# Reading the interface of a minibinder against a TrmB-domain protein

The target is a protein from Natrialbaceae that contains the N-terminal domain of the transcription regulator TrmB.

Its sequence, which may cover just one domain, is: MLSETQQRSPTEIDPLPPELESSQGKLVYLFLESTGGATVTDLHRSLGMQKMAILSVLEALSAQGLVERTGTEYAPVAAN

The starting binder, a helical design of 82 residues, is: SNLSEEEIITIIIIIIPFDGYEEEPNDEMLRFDKILNRILSPEKLQEVFKLADEKYEEYKDMDPEEVKKLYKDFVEKYEKEN

Backbone model:
């Protein structure tokens, strides 16, 4: 009996970009921090992202406590 | 809850008009986003957004009232999911 099945696909390092959303997340977050806040339309025009992709990123950032929405504007959460 | 190809096309039909409107997203769009994030993995969402770009010309001129009906039916189905 062999528990050493890890020798198959031993380097599961696939160069897939699973962090593509996190890269877009960083971009959106940095833009919000630099401007002090933005609407989805502002982000769409400035970054060239689809509006639903922007919302998906903002939802993820909000779930992490990094961004908050006030009306139509999203802004970084102040740590202070 | 896996989505059929028909349901994925419905999602695409619903989201395509948002890029073409001048309006800020309303509560219904934000509600739809929350549902999608709950039922689809980040990787699947990327595939859906890519497919929406590919099918934009096909669905961009759908009757807004028909799109609203698709939205309503989809939301009613998936907000009651346990």
């Amino acid at each position: 009996m062999l528990s050493e099945t890890q020798q198959r696909s031993p380097t599961e390092i696939d160069p897939l970009p699973p962090e593509l959303e996190s890269s877009q997340g960083k971009l959106v977050y940095l833009f919000l921090e630099s401007t002090g806040g933005a609407t989805v339309t502002d982000l769409h025009r400035s970054l060239g992202m689809q509006k639903m992709a922007i919302l998906s990123v903002l939802e993820a950032l909000s779930a992490q406590g990094l961004v908050e929405r006030t009306g139509t504007e999203y802004a970084p959460v102040a740590a202070n | 809850s896996n989505l059929s190809e028909e349901e994925i096309i419905t999602i695409i039909i619903i989201i395509i008009p948002f890029d073409g409107y001048e309006e800020e997203p309303n509560d219904e769009m934000l509600r739809f986003d929350k549902i999608l994030n709950r039922i689809l993995s980040p990787e699947k969402l990327q595939e859906v957004f890519k497919l929406a770009d590919e099918k934009y010309e096909e669905y961009k001129d759908m009757d807004p009232e028909e799109v609203k009906k698709l939205y309503k039916d989809f939301v009613e189905k998936y907000e009651k999911e346990n």

The site is largely helical. The target offers hydrophobic surface at M52, A53 and L55, flanked by polar Q50 and S56 and charged K51 and E59, with a threonine-rich patch at T39, T41 and T72. All structures and changes in binding described here are computed predictions, not measurements.

Each step makes substitutions in the current lead, the best design so far, which at first is the starting binder.

## Around target Q50, K51 and M52

Binder F32, in helix 2, rests against target M52, while D53, in helix 3, touches and hydrogen-bonds to target Q50. What does F32Y+D53R do?

Predicted affinity falls sharply, and the variant has no reliable placement on the target. A hydroxyl may be unwelcome beside M52, or the long, positive arginine may not fit where aspartate does; the pair cannot separate these possibilities.

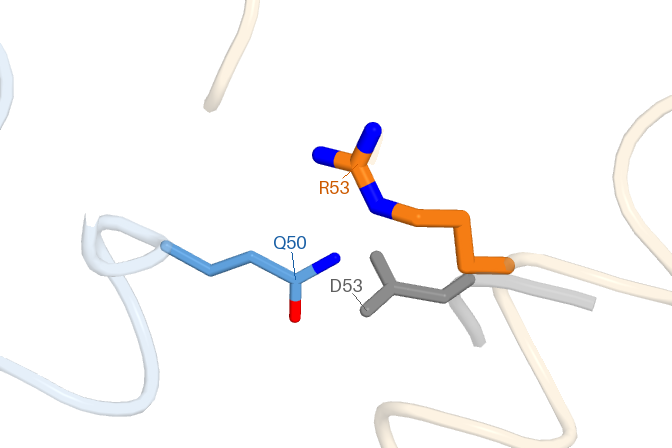
D53R near target Q50, with the old side chain gray, the new one orange and the target's residue blue. In every panel, a dashed line is a polar contact in that particular model; a bond that most other predictions lack is treated as absent in the text.

In the binder's loop, E22 forms a salt bridge with target R45, and E23 grazes target T41 and K51. How does E22D+E23L compare with the current lead?

It is inferior by the score, and its binding geometry is uncertain. Shortening one acid and making its neighbor hydrophobic may shift the loop, though neither substitution can be blamed alone.

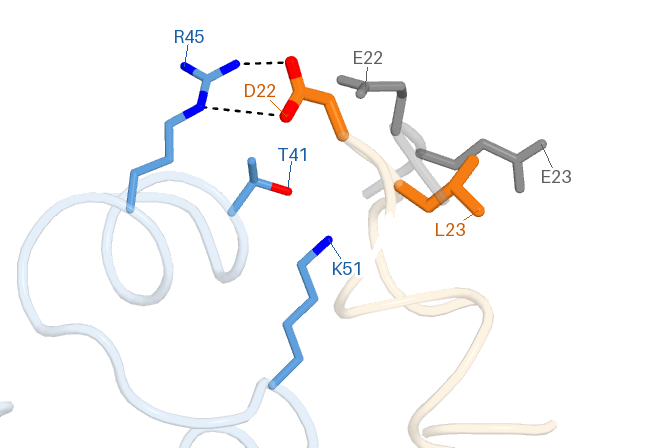
E22D+E23L with target T41, R45 and K51.

Binder Y21 hydrogen-bonds through its backbone to target K51. Binder F49 does likewise to target Q50 and lays its ring across M52, A53 and S56. What follows from Y21E+F49M?

Predicted affinity falls, with no trustworthy complex to inspect. Backbone bonds can in principle survive both substitutions, so the cost may lie in trading a broad ring for flexible methionine, or in adding charge beside an already acidic loop.

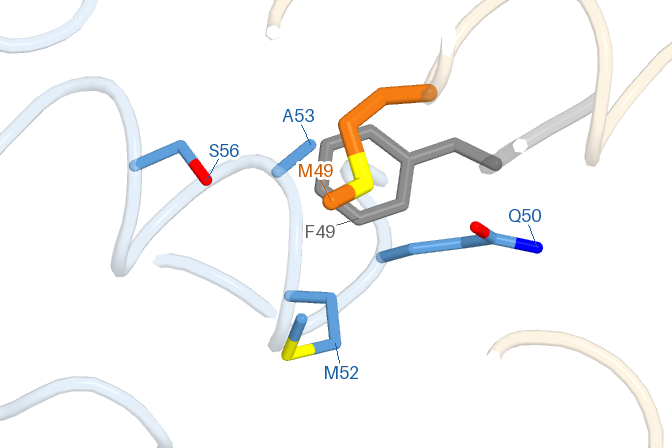
F49M with target Q50, M52, A53 and S56.

Binder D33 contacts target M52 and L55 and hydrogen-bonds to the S56 backbone, but sits near the like charge of E59. Binder Q46 only brushes target Q24. How does D33Y+Q46P fare?

The variant is inferior by the score and cannot be placed with confidence. Tyrosine removes the negative charge, but its bulk, or a proline disturbing helix 3, may outweigh that relief.

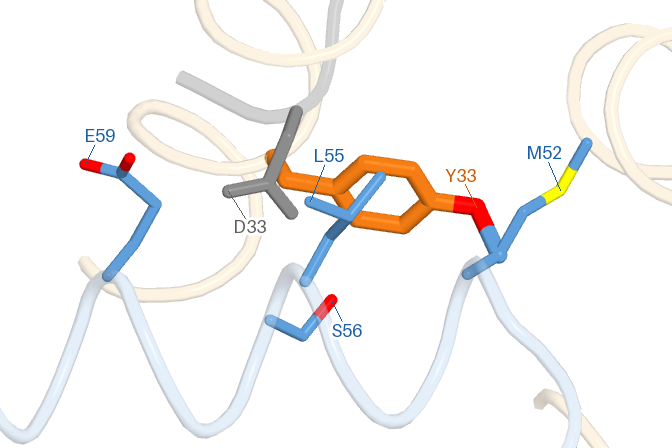
D33Y with target M52, L55, S56 and E59.

## The threonine patch and binder helix 2

Binder E24 hydrogen-bonds to target T39 and T41 and to the backbone of V40 and T41, while lying against T39 and T72. Binder D53 bonds to target Q50. What happens with E24N+D53M?

Predicted affinity falls steeply, and no dependable pose emerges. Asparagine is shorter than glutamate and neutral, so it probably cannot reproduce that network. Methionine also gives up the polar group at position 53.

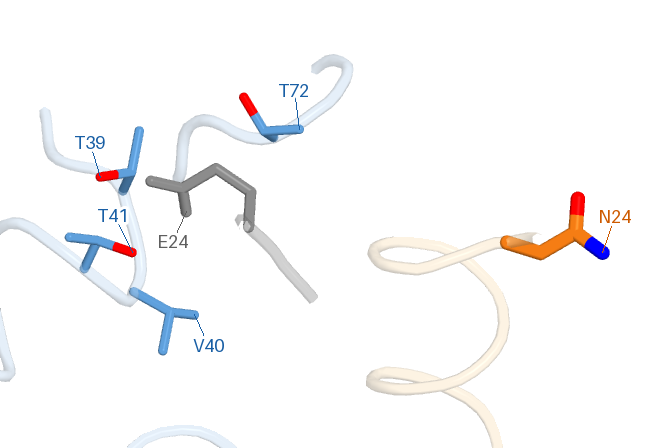
E24N, with the variant laid onto the earlier design's pose, beside target T39, V40, T41 and T72.

Binder K34 makes glancing contact with target E59, and V75, in helix 4, has no lasting contact with the target. What is the effect of K34R+V75F?

The variant is about level by the score, so the starting binder remains the current lead. R34 still only skims target E59, and F75 finds no steady partner. Binder D53 loses its close packing with target Q50 at no evident net cost.

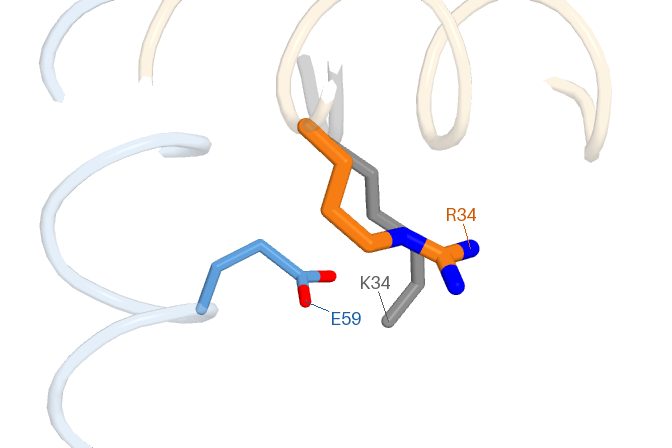
K34R beside target E59.

The ring of binder F32 lies against target M52. What does F32P do on its own?

Predicted affinity falls, and the pose becomes uncertain. This time a single substitution is responsible. Proline lacks the backbone NH used in helical hydrogen bonding, so it probably distorts helix 2 while offering M52 less surface.

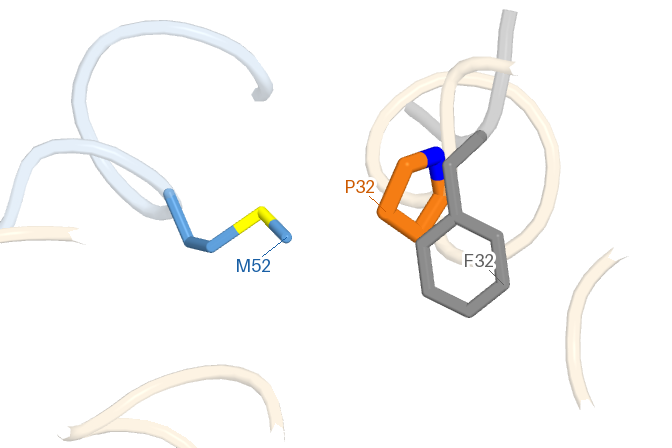
F32P beside target M52.

Binder E24 bonds into the threonine patch, whereas L45 scarcely reaches target S56. Where does E24Q+L45H leave the design?

It is far inferior by the score, with no settled binding mode. Glutamine keeps glutamate's length but loses its charge, suggesting that the target's hydroxyls and backbone NH groups prefer a carboxylate. The histidine could also contribute to the loss.

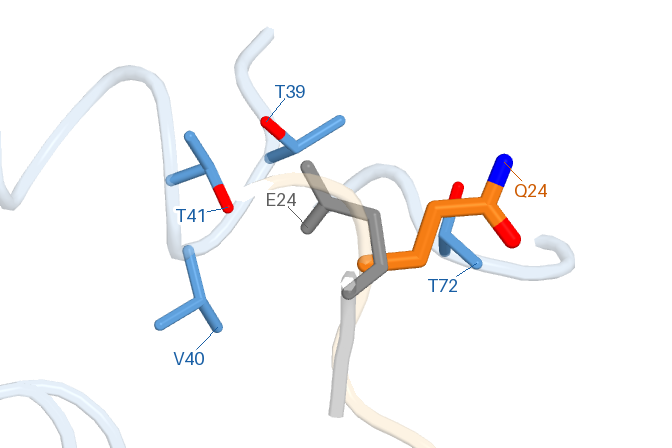
E24Q, with the variant superimposed on the earlier design's pose, beside target T39, V40, T41 and T72.

Binder M29 spans target K51, M52 and L55, complementing the hydrogen bonds that binder E24 makes to the threonines. What comes of E24T+M29L?

Predicted affinity falls a long way, and new contacts cannot be assigned reliably. Threonine is short and uncharged, and branched leucine may fit less readily than methionine. Every replacement of E24 has accompanied a large loss, which implicates it, although none is tested alone.

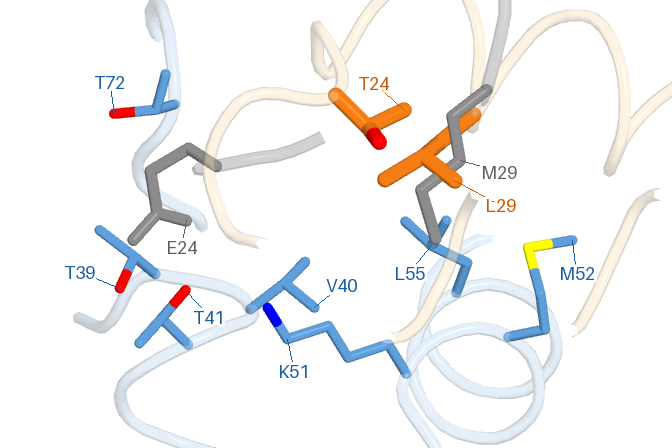
E24T+M29L, overlaid on the earlier design's pose, with target T39, V40, T41, K51, M52, L55 and T72.

## Around target L55, S56 and E59

Binder N37 hydrogen-bonds to target S56 and leans on E59. How does the design respond to N37Y?

Predicted affinity is essentially unchanged, and the substitution is not kept. Y37 lies against target E59 and A60, but the S56 bond disappears, as do binder D53's contacts with target Q50. New packing may roughly offset those losses.

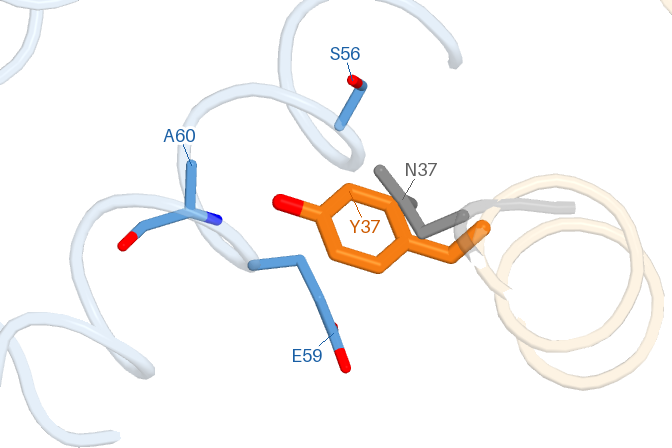
N37Y with target S56, E59 and A60.

Binder F32 and F49 both meet target M52, with F49 also covering A53 and S56 and bonding through its backbone to Q50. What results from F32P+F49S?

The pair is far inferior by the score and yields no convincing pose. The loss exceeds that of F32P alone, suggesting an added cost from serine, which is probably too small and polar to cover this surface.

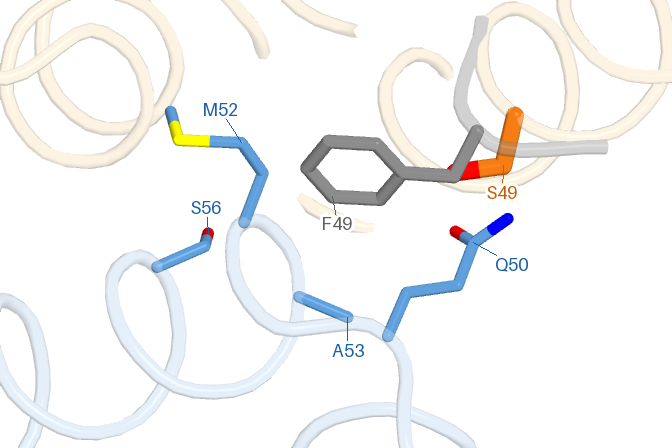
F49S, with the variant placed on the earlier design's pose, beside target Q50, M52, A53 and S56.

Binder N37 contacts target S56 and E59, and binder L45 lies at the fringe of S56. What does N37K+L45R bring?

Predicted affinity rises sharply, and this variant becomes the current lead. Binder R45 forms a salt bridge with target E19, while K37 rests on target S56 and hydrogen-bonds to its backbone. Binder L30 now reaches target E59, and binder P42 meets target P18. Binder D33 gives up its contacts with target L55 and S56 but escapes the nearby charge of E59. Better charge matching plausibly explains the gain, though the credit cannot be divided between the substitutions.

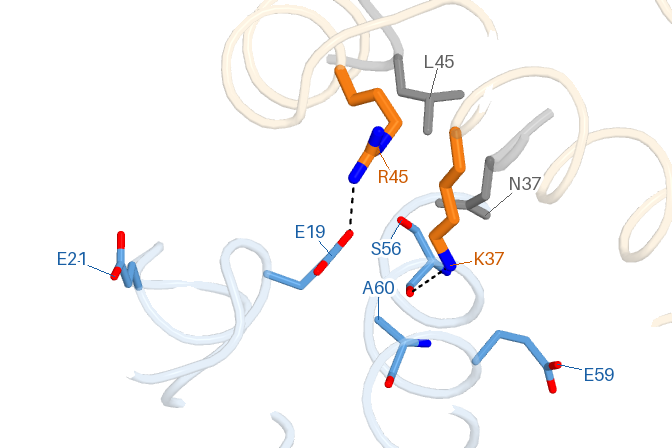
N37K+L45R with target E19, E21, S56, E59 and A60.

In the current lead, binder E22 has no persistent target partner, while F49 retains its contacts with target Q50, M52, A53 and S56. How does E22M+F49M perform?

It is far inferior by the score, and its placement is unresolved. With no steady contact to lose at position 22, suspicion falls on removing the F49 ring, as in the earlier pairs, although an effect on the loop remains possible.

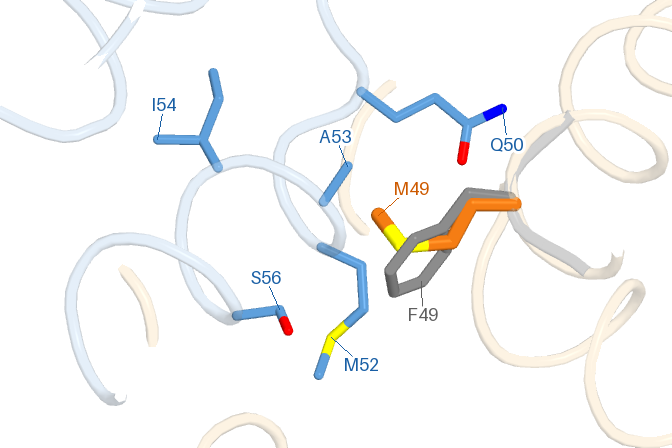
F49M, overlaid on the earlier design's pose, with target Q50, M52, A53, I54 and S56.

Binder L30, in helix 2, sits against target L55 and E59. What changes with L30F?

The variant is superior by the score, and F30 joins K37 and R45 in the current lead. The ring keeps leucine's contacts and extends to target R69, on a strand. The gain probably comes from covering surface beyond leucine's reach, and aromatic rings often pair well with arginine.

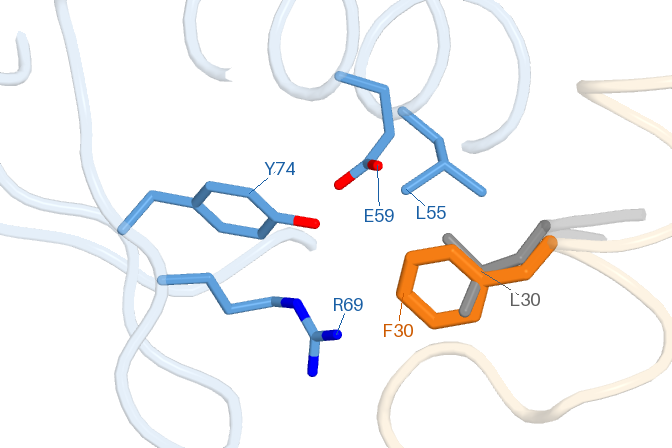
L30F with target L55, E59, R69 and Y74.

## The binder side chains surrounding target M52

In binder helix 1, F18 touches target M52, and the backbone of Y21 bonds to target K51. What is the result of F18M+Y21E?

Predicted affinity falls heavily. Binder E21 preserves the backbone bond, but M18 makes no sustained contact with the target. Lost packing around M52 is a likely cause, with the added negative charge a possible contributor.

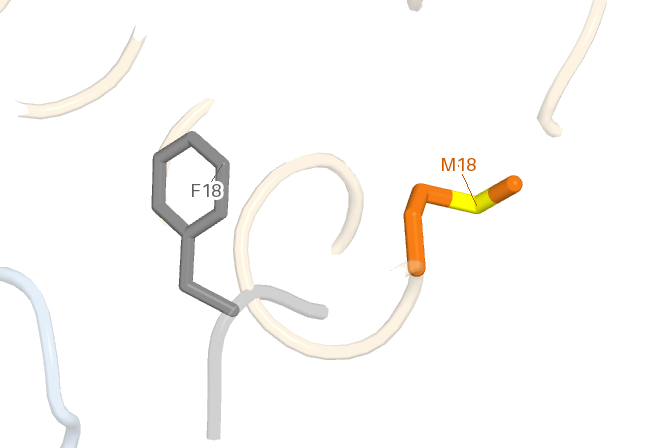
F18M, with the old binder laid onto the new pose and no target residue close enough to draw.

Binder I15 also meets target M52 from helix 1, and binder R45 pairs with target E19. How does I15A+R45L turn out?

It is far inferior by the score, leaving no credible pose. Alanine offers less hydrophobic surface, and leucine cannot form the salt bridge, so either or both may be responsible.

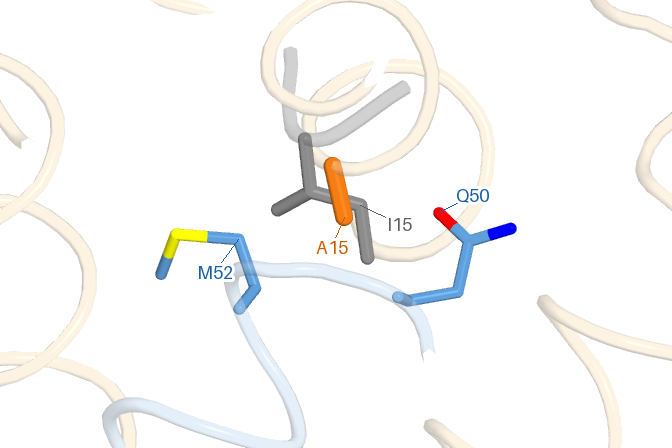
I15A with target Q50 and M52.

Binder F18 and D33 both rest against target M52. What happens under F18Y+D33T?

Predicted affinity falls greatly, and the modelled complex is too uncertain to show why. Tyrosine might bury a hydroxyl without a partner, while threonine's branching near the backbone might strain helix 2.

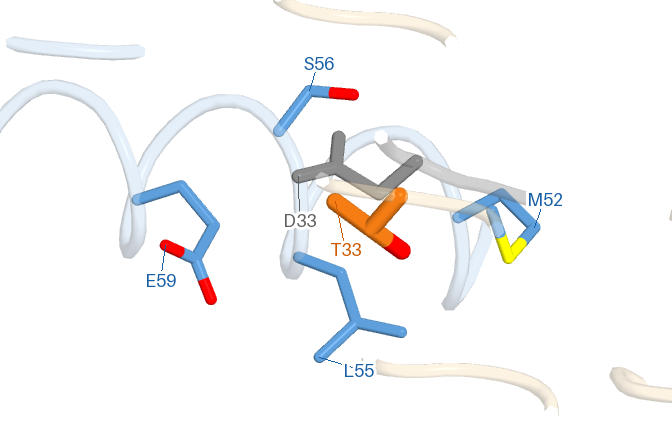
D33T with target M52, L55, S56 and E59.

In the current lead, binder E22 has only marginal contact with target T41, as does binder F32 with target M52. What does E22V+F32L do?

Predicted affinity rises, and both substitutions are carried forward. L32 settles against target M52, the V22 backbone hydrogen-bonds to target K51, and binder A52 gains a backbone bond to target Q50. Leucine may fit the space better, and valine may favor a useful loop shape, but this step isolates neither.

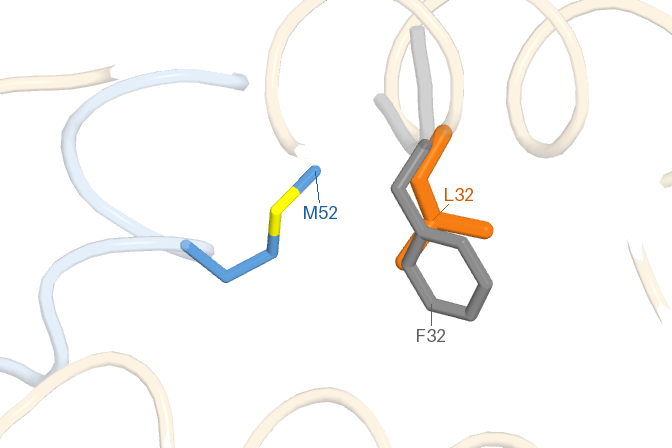
F32L beside target M52.

## What this target wants from a binder

The best design overall carries E22V+L30F+F32L+N37K+L45R. It is far superior to the start by the score, and its interface is predicted with confidence.

Its sequence is: SNLSEEEIITIIIIIIPFDGYVEEPNDEMFRLDKILKRILSPEKRQEVFKLADEKYEEYKDMDPEEVKKLYKDFVEKYEKEN

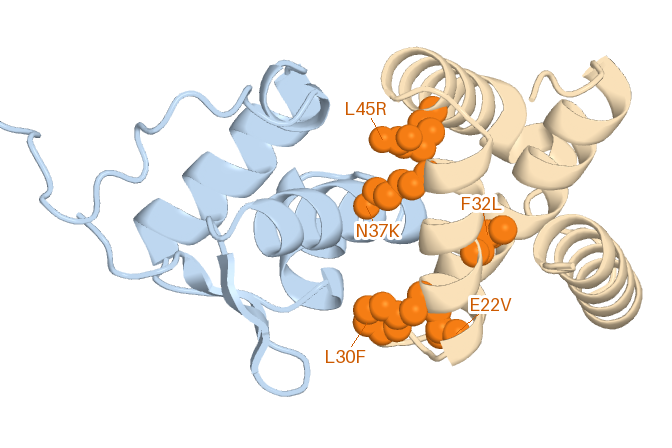
The whole final complex, with the target pale blue, the binder pale orange and the side chains that differ from the start as orange spheres.

The predictions favor a hydrophobic enclosure for target M52, built from binder I15, F18, M29, L32 and F49. Fit appears to matter more than bulk: phenylalanine is favored at 18 and 49, and at 30, where it reaches target R69, while leucine serves at 32. Among the retained substitutions, only L30F shows its benefit in isolation.

Around that center, the predictions favor glutamate at binder position 24 for the threonine patch, and arginine at 45 facing target E19 together with lysine at 37 by target S56. Binder D19 and the loop backbone at 22 and 23 hold target K51, while D53 and the A52 backbone meet target Q50. Binder positions 34 and 75 appear tolerant of the substitutions tried.

The predictions argue against proline in the contacting helices and, on the evidence of paired substitutions, against neutralizing binder E24, shrinking I15, replacing the phenylalanines at 18 and 49, or giving up the salt bridge to target E19.